Fitting a minibinder to an Amycolatopsis recombinase family protein

A protein surface that mixes helices, strands and loops poses several chemical problems at once. A partner must cover nonpolar side chains, replace the hydrogen bonds of any water it displaces, and accommodate nearby charges, all from one fold. Here the surface belongs to a recombinase family protein from Amycolatopsis, and the partner is a 64-residue minibinder. All structures and binding outcomes are computed predictions, not experimental measurements.

Target sequence: MTTEAFPELQALATKLIALPPADVPASKLPTVYGYVSAEQATPGYADACADVLTWWSVARGWRLSLVFRDIGIESTALIRPGFTAATDVLRLPEASGLLVISHGHLSPTRSVADRLALAVRRTGTTLRILADELVETPT

Starting binder: MELSPETRRLLEEVEELAARHPFARIDVDFGGEPVIRPPQSPEYDPAAVYRHAEERFLRFLGLL

The two are predicted to dock like this:
């Protein structure tokens, strides 16, 4: 069921590898956090997702600090340890956003994904979804 | 929703690691140990960060 995430991850990585690192001084890097989920504990997949988020953060000039991961958790769960921890950290004054690979990492079920996205917005920070932003990068 | 006491303690530990390693990425799993990803440099080196992530990703794909 989640095999599409692997081809999607490769497609996103291909687009990111073409982008140079942003020219931002270390003292000006906004801090962002990451969130990765996987219902199956496929070896290396969560690491690869976090590496793709790292590429994105370097290309955009963000400091990706913590990546919270929910591995082996049902994709329809509204309460998840990693996501809950991420929303706690987003309340820190330095938090500038939460990076996620795709809506599927919130949930393949739209209503669940929307509720998790709302939870991020209620922290006062920006939810950034890589798959959406790469489709929408006109410049 | 509520964090378990162990999850809250984990977040407290990770904050200290992040302070000591301001440019390293730290991966956090529920129930596991936090993992500091190279490079673990006090200096910001985006090219090195990029190359480390690329190498791990290519290994995941079986291309290295």
């Amino acid at each position: 069921m989640t095999t599409e995430a692997f081809p999607e991850l490769q497609a996103l990585a291909t687009k990111l590898i073409a982008l140079p690192p942003a020219d931002v001084p270390a003292s000006k890097l906004p801090t962002v956090y990451g969130y990765v989920s996987a219902e199956q504990a496929t070896p290396g997949y969560a690491d690869a997702c976090a590496d793709v988020l790292t590429w994105w953060s370097v290309a955009r000039g963000w400091r990706l600090s913590l990546v919270f991961r929910d591995i082996g958790i049902e994709s329809t769960a509204l309460i998840r340890p990693g996501f809950t921890a991420a929303t706690d950290v987003l309340r820190l004054p330095e938090a500038s956003g939460l990076l996620v690979i795709s809506h599927g990492h919130l949930s393949p079920t739209r209503s669940v994904a929307d509720r998790l996205a709302l939870a991020v917005r209620r922290t006062g920070t920006t939810l950034r979804i890589l798959a959406d932003e790469l489709v929408e990068t006109p410049t | 929703m509520e964090l378990s006491p162990e999850t809250r303690r984990l977040l407290e530990e990770v904050e200290e690691l992040a302070a000591r390693h301001p440019f390293a990425r730290i991966d956090v799993d529920f129930g596991g140990e936090p993992v500091i990803r190279p490079p673990q440099s006090p200096e910001y080196d985006p090219a090195a960060v990029y190359r480390h992530a690329e190498e791990r990703f290519l290994r995941f794909l079986g291309l290295l």

Each round mutates the reference, the best binder so far, and is judged against it.

Round 1 makes F23→M, which is predicted to be harmless. The binder's loop phenylalanine lies against target A26, L29 and R63, whereas methionine reaches only R63. The ring's extra contacts seem dispensable, but nothing is gained overall, and the starting design remains the reference.

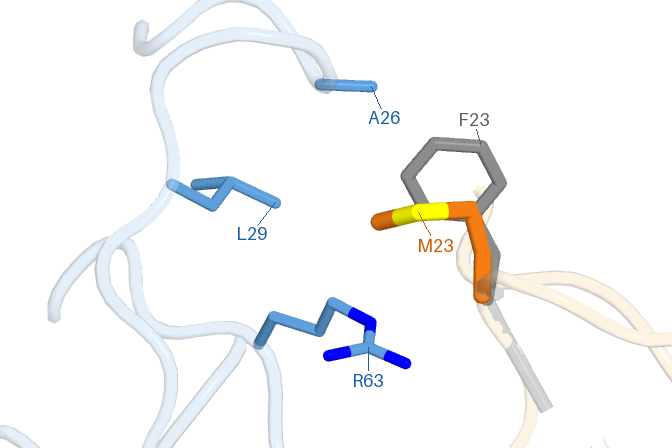
F23→M near target A26, L29 and R63, with the old side chain gray, the new one orange and target residues blue. Each close-up shows one of several predicted models, with close polar atoms joined by dashes; only those that persist from model to model count as bonds in the text.

In round 2, D27→S is predicted to weaken binding greatly. The aspartate, on the binder's first strand, forms a salt bridge with target R69 while lying near target D47. With serine, no reliable binding arrangement emerges, suggesting that the bridge outweighs any repulsion between the acids.

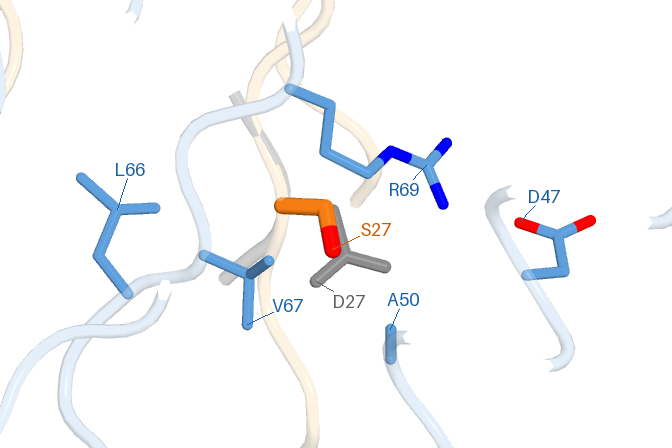
D27→S near target D47, V67 and R69.

Round 3 combines R25→E with D27→S and is far inferior by the score. Binder R25, in a loop, pairs with target D51 and hydrogen-bonds to target T54 and the A50 backbone. Glutamate forfeits these bonds and sets a negative charge beside D51, while serine touches target R69 without a salt bridge. Repulsion plausibly contributes, although D27→S is already costly alone.

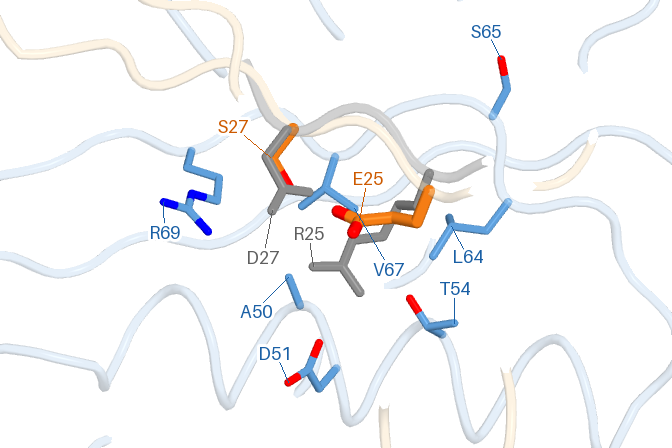
R25→E and D27→S near target A50, D51, T54 and R69.

L11→A, in round 4, is predicted to be very harmful. Leucine reaches from the binder's first helix to target V89, whereas alanine makes no lasting contact. The shorter side chain probably leaves a nonpolar patch poorly covered.

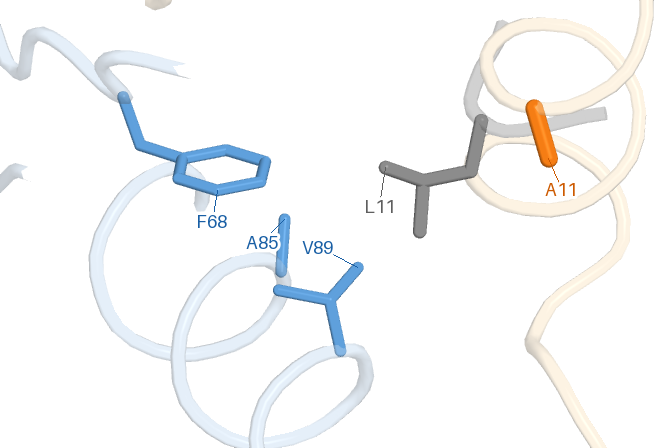
L11→A near target F68, A85 and V89.

Round 5 introduces L63→R, which is predicted to strengthen binding. Neither residue, in the binder's terminal loop, holds a steady contact with the target, and some polar bonds elsewhere disappear, so the contacts do not explain the gain. This variant becomes the reference.

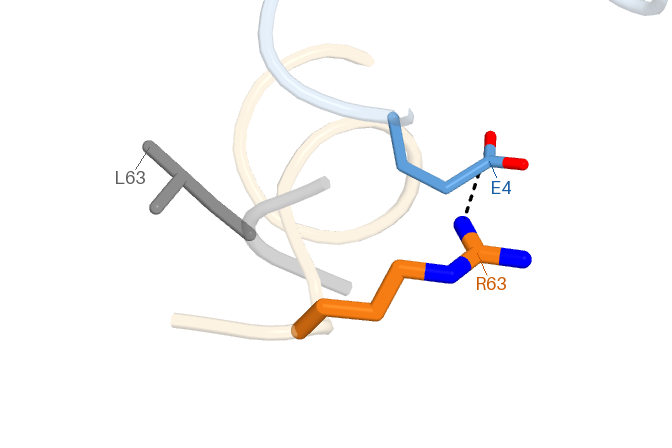
L63→R near target E4, with the old binder laid onto the new pose.

Together, Y50→F and R56→Q are predicted to weaken binding in round 6. Both lie on the binder's second helix. Phenylalanine keeps contact with target P21 and V58 and adds W55, but lacks the hydroxyl to bond to the target's L19 backbone. Glutamine only grazes target D51, where arginine forms a salt bridge. Either polar loss could be responsible.

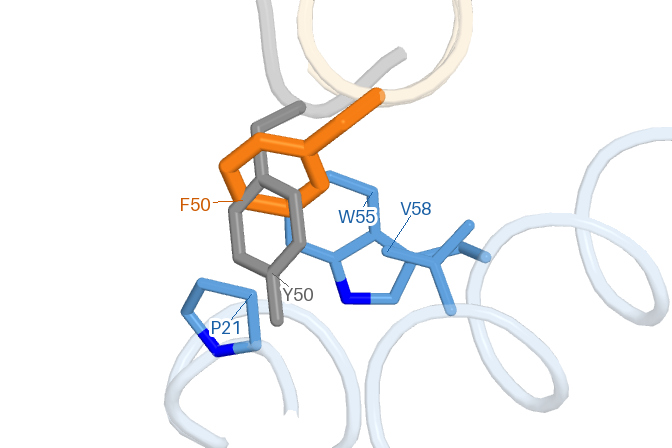
Y50→F near target P21, W55 and V58, with the old binder laid onto the new pose.

Round 7 pairs F23→W with R56→K, a combination predicted to be very harmful. In the reference these positions touch target A26 and pair with target D51, respectively, but the variant cannot be placed with confidence. Tryptophan may be too bulky, or lysine a poor stand-in for arginine's broad charged group.

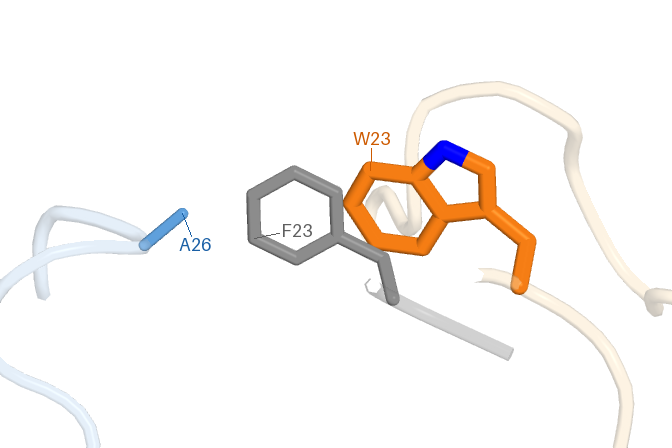
F23→W near target A26, with the variant laid onto the earlier design's pose.

In round 8, I26→V is far inferior by the score. This strand position keeps its backbone hydrogen bonds to target S65 and V67 and its contact with L66. Farther along, however, binder F30 loses its backbone bonds to target R69 and I71. Removing one methyl group may alter packing enough to loosen the end of the paired strands.

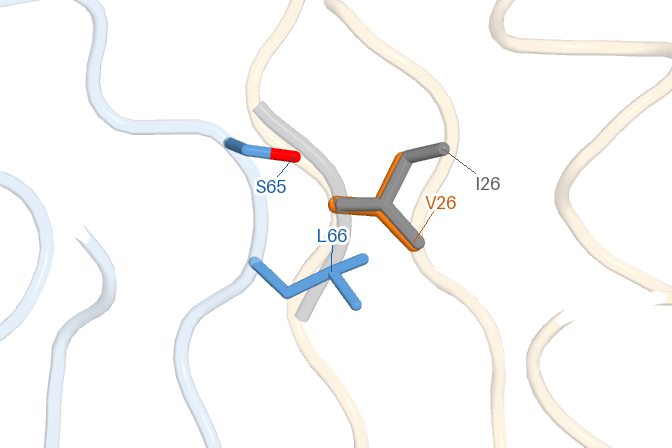
I26→V near target S65 and L66.

Round 9 makes A53→P and is predicted to weaken binding sharply. The alanine rests against target W55 from within the binder's second helix, and the proline variant finds no dependable fit. Lacking an amide hydrogen, proline probably distorts that helix.

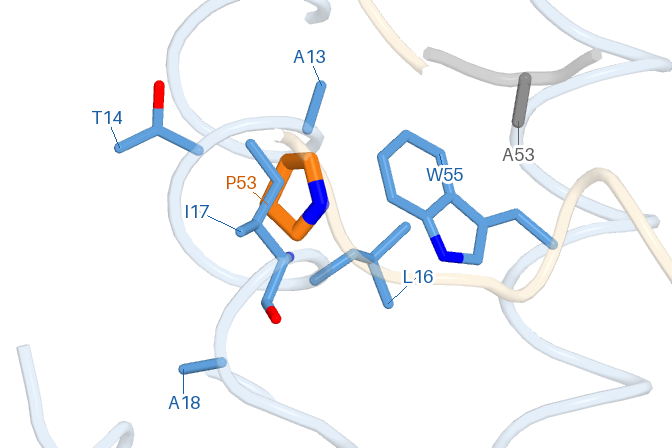
A53→P with target A13, I17 and W55, the variant laid onto the earlier design's pose.

At the same position, round 10 tries A53→K, which is predicted to be very harmful. Again the modelled complex is uncertain. Lysine suits helices, so the likelier difficulty is fitting a long, charged chain where a methyl group meets target W55.

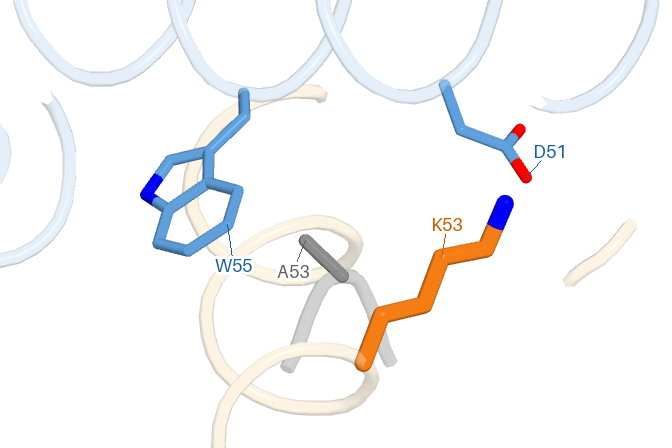
A53→K near target D51 and W55, with the variant laid onto the earlier design's pose.

F30→L and L61→K, in round 11, are predicted to weaken binding greatly. Binder F30 ends the paired strand and nestles among target F68, P81, G82 and A85, while binder L61 merely brushes target Q10. The variant has no trustworthy placement. Loss of the aromatic ring is a plausible cause, but the lysine cannot be excluded.

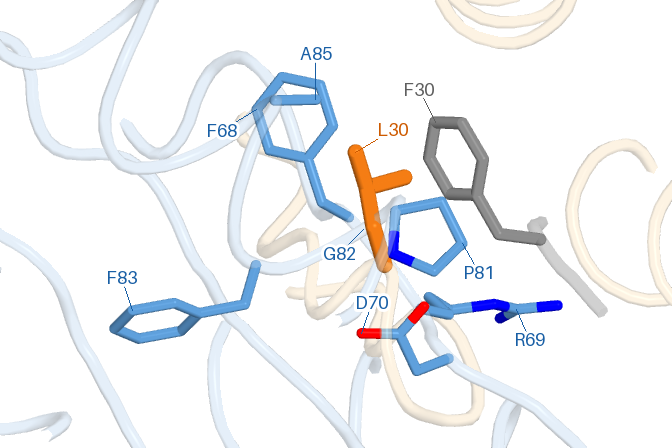
F30→L near target F68, P81, G82 and A85, with the variant laid onto the earlier design's pose.

Round 12 brings S4→N, which is inferior by the score. Serine, in the binder's opening loop, hydrogen-bonds to target D88. Asparagine leans on that residue and bonds through its backbone instead, so the small hydroxyl may be the better match for the carboxylate.

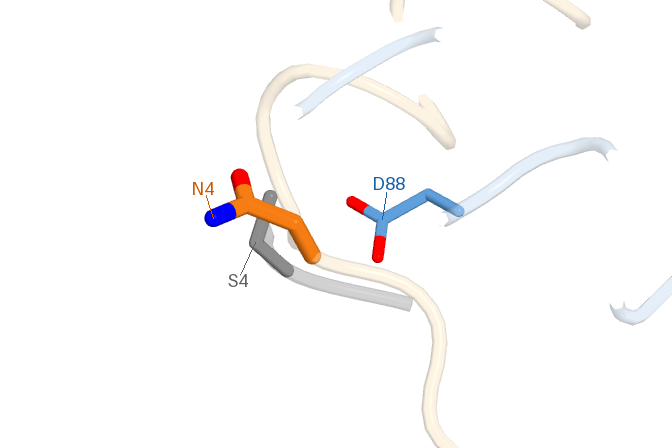
S4→N beside target D88.

In round 13, E54→R is predicted to be helpful. Glutamate on the binder's second helix scarcely reaches target I17, whereas arginine lies against target W55, possibly profiting from the attraction between a cation and an aromatic ring. The binder also shifts, bringing its A53 against target D51 and T54. The mutation joins L63→R in the reference.

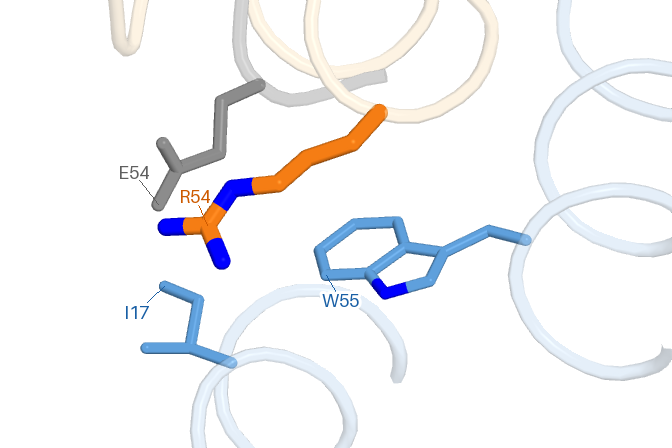
E54→R near target I17 and W55.

A53→H is predicted to weaken binding in round 14. Histidine keeps alanine's contacts with target D51 and T54 and even adds a hydrogen bond to D51. Taken with proline and lysine, this suggests that a small, helix-favoring residue is worth more here than an extra bond.

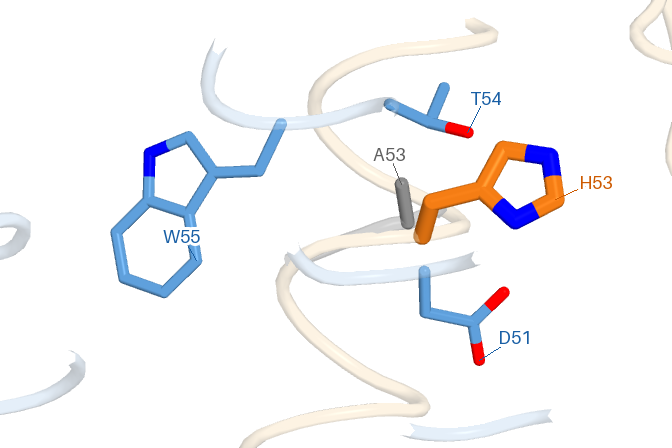
A53→H near target D51, T54 and W55.

Round 15 makes V49→H, which is predicted to be harmful. Valine, on the binder's second helix, lightly touches target T54 and V58, and histidine skims only V58. The larger, more polar ring apparently adds bulk without useful packing.

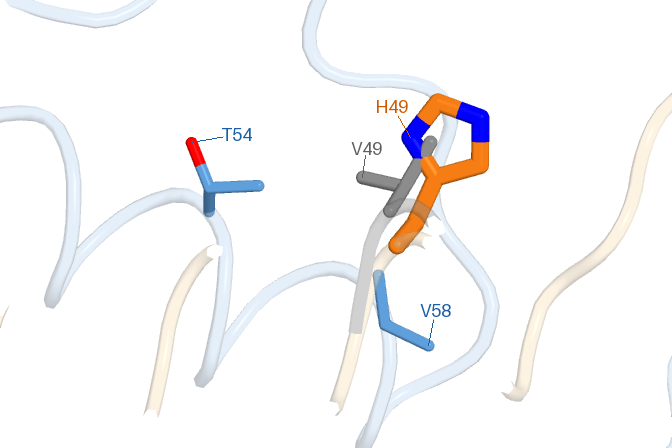
V49→H near target T54 and V58.

Round 16 combines R25→D with L58→I and is far inferior by the score. Aspartate reverses the charge that pairs with target D51, and isoleucine reshapes a helical side chain resting on target W55. No convincing complex results. The outcome echoes round 3, although neither round tests an acid at binder position 25 alone.

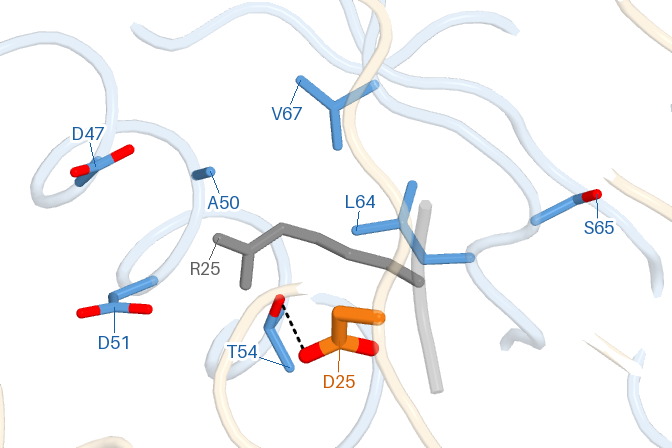
R25→D near target D47, A50, D51 and T54.

In round 17, V14→A and V49→A together are predicted to strengthen binding. On the binder's first helix, A14 settles against target L66, which valine only grazes, while binder A49 keeps light contact with target T54 and V58. Binder M1 and L3 gain contact with target T84, though binder S4 and T7 lose hydrogen bonds to target D88. Alanine may permit a closer fit or steadier helices, and both mutations are carried forward.

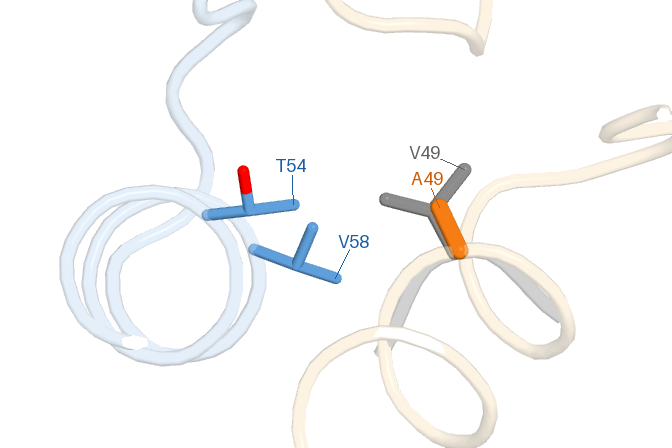
V49→A near target T54 and V58.

Round 18 pairs the reversal A14→V with F23→L and is predicted to weaken binding. Valine again hardly meets target L66, and the binder's opening loop loses its contacts with target T84 and A85. Leucine touches target A26, where phenylalanine had brushed target R63. The pattern supports alanine at binder position 14 without isolating its effect, and the reference stands.

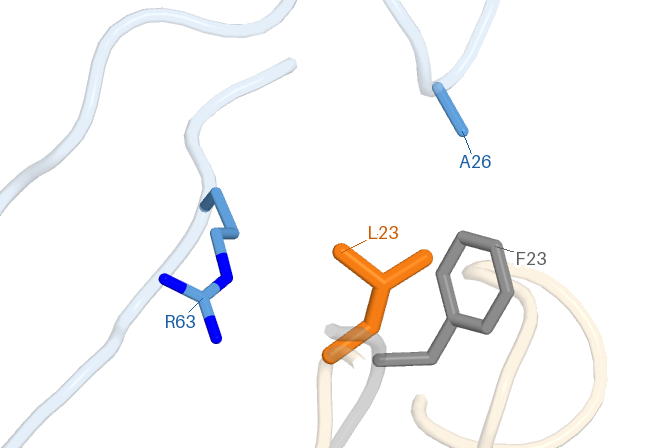
F23→L near target A26 and R63.

The best design is therefore that of round 17, carrying V14→A, V49→A, E54→R and L63→R. It is far superior to the start by the score, and its interface is predicted with confidence.

Final binder: MELSPETRRLLEEAEELAARHPFARIDVDFGGEPVIRPPQSPEYDPAAAYRHARERFLRFLGRL

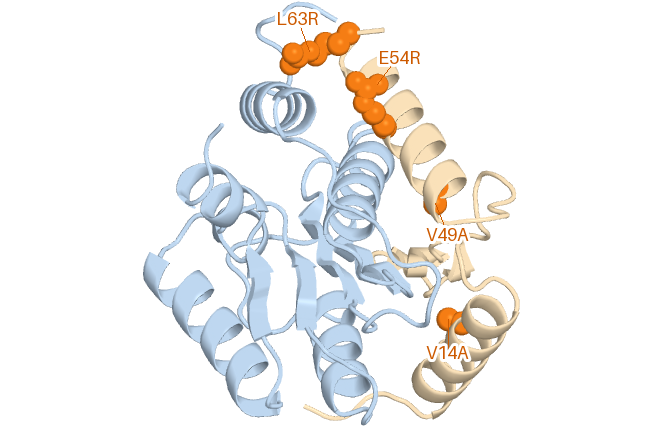
The final complex, with the target pale blue, the binder pale orange and side chains that differ from the start as orange spheres.

The predictions favor a binder that pairs a strand with the target's own, through backbone bonds from binder I26, V28 and F30 to target S65, V67, R69 and I71. Isoleucine is preferred at binder position 26, and the F30 ring covers target P81 and A85. Complementary charges flank this pairing: binder D27 and D29 meet target R69, and binder R25 and R56 meet target D51.

On the binder's first helix, the favored pattern is leucine at 11, against target F68 and A85, with alanine at 14. On the second, alanines at 49 and 53 accompany Y50, R54, F57 and L58, which surround target W55, while binder F60 covers target F6 and Y45. Arginine is favored at binder position 63, where it hydrogen-bonds to target Q10 and T14 in the final model.

The predictions discourage shortening binder L11 or I26, removing the acid at 27, or placing asparagine at 4, histidine at 49, or proline or a large residue at 53. Less certainly, because these mutations come only in pairs, they also disfavor an acid at 25 and the replacement of binder F30, Y50 or R56.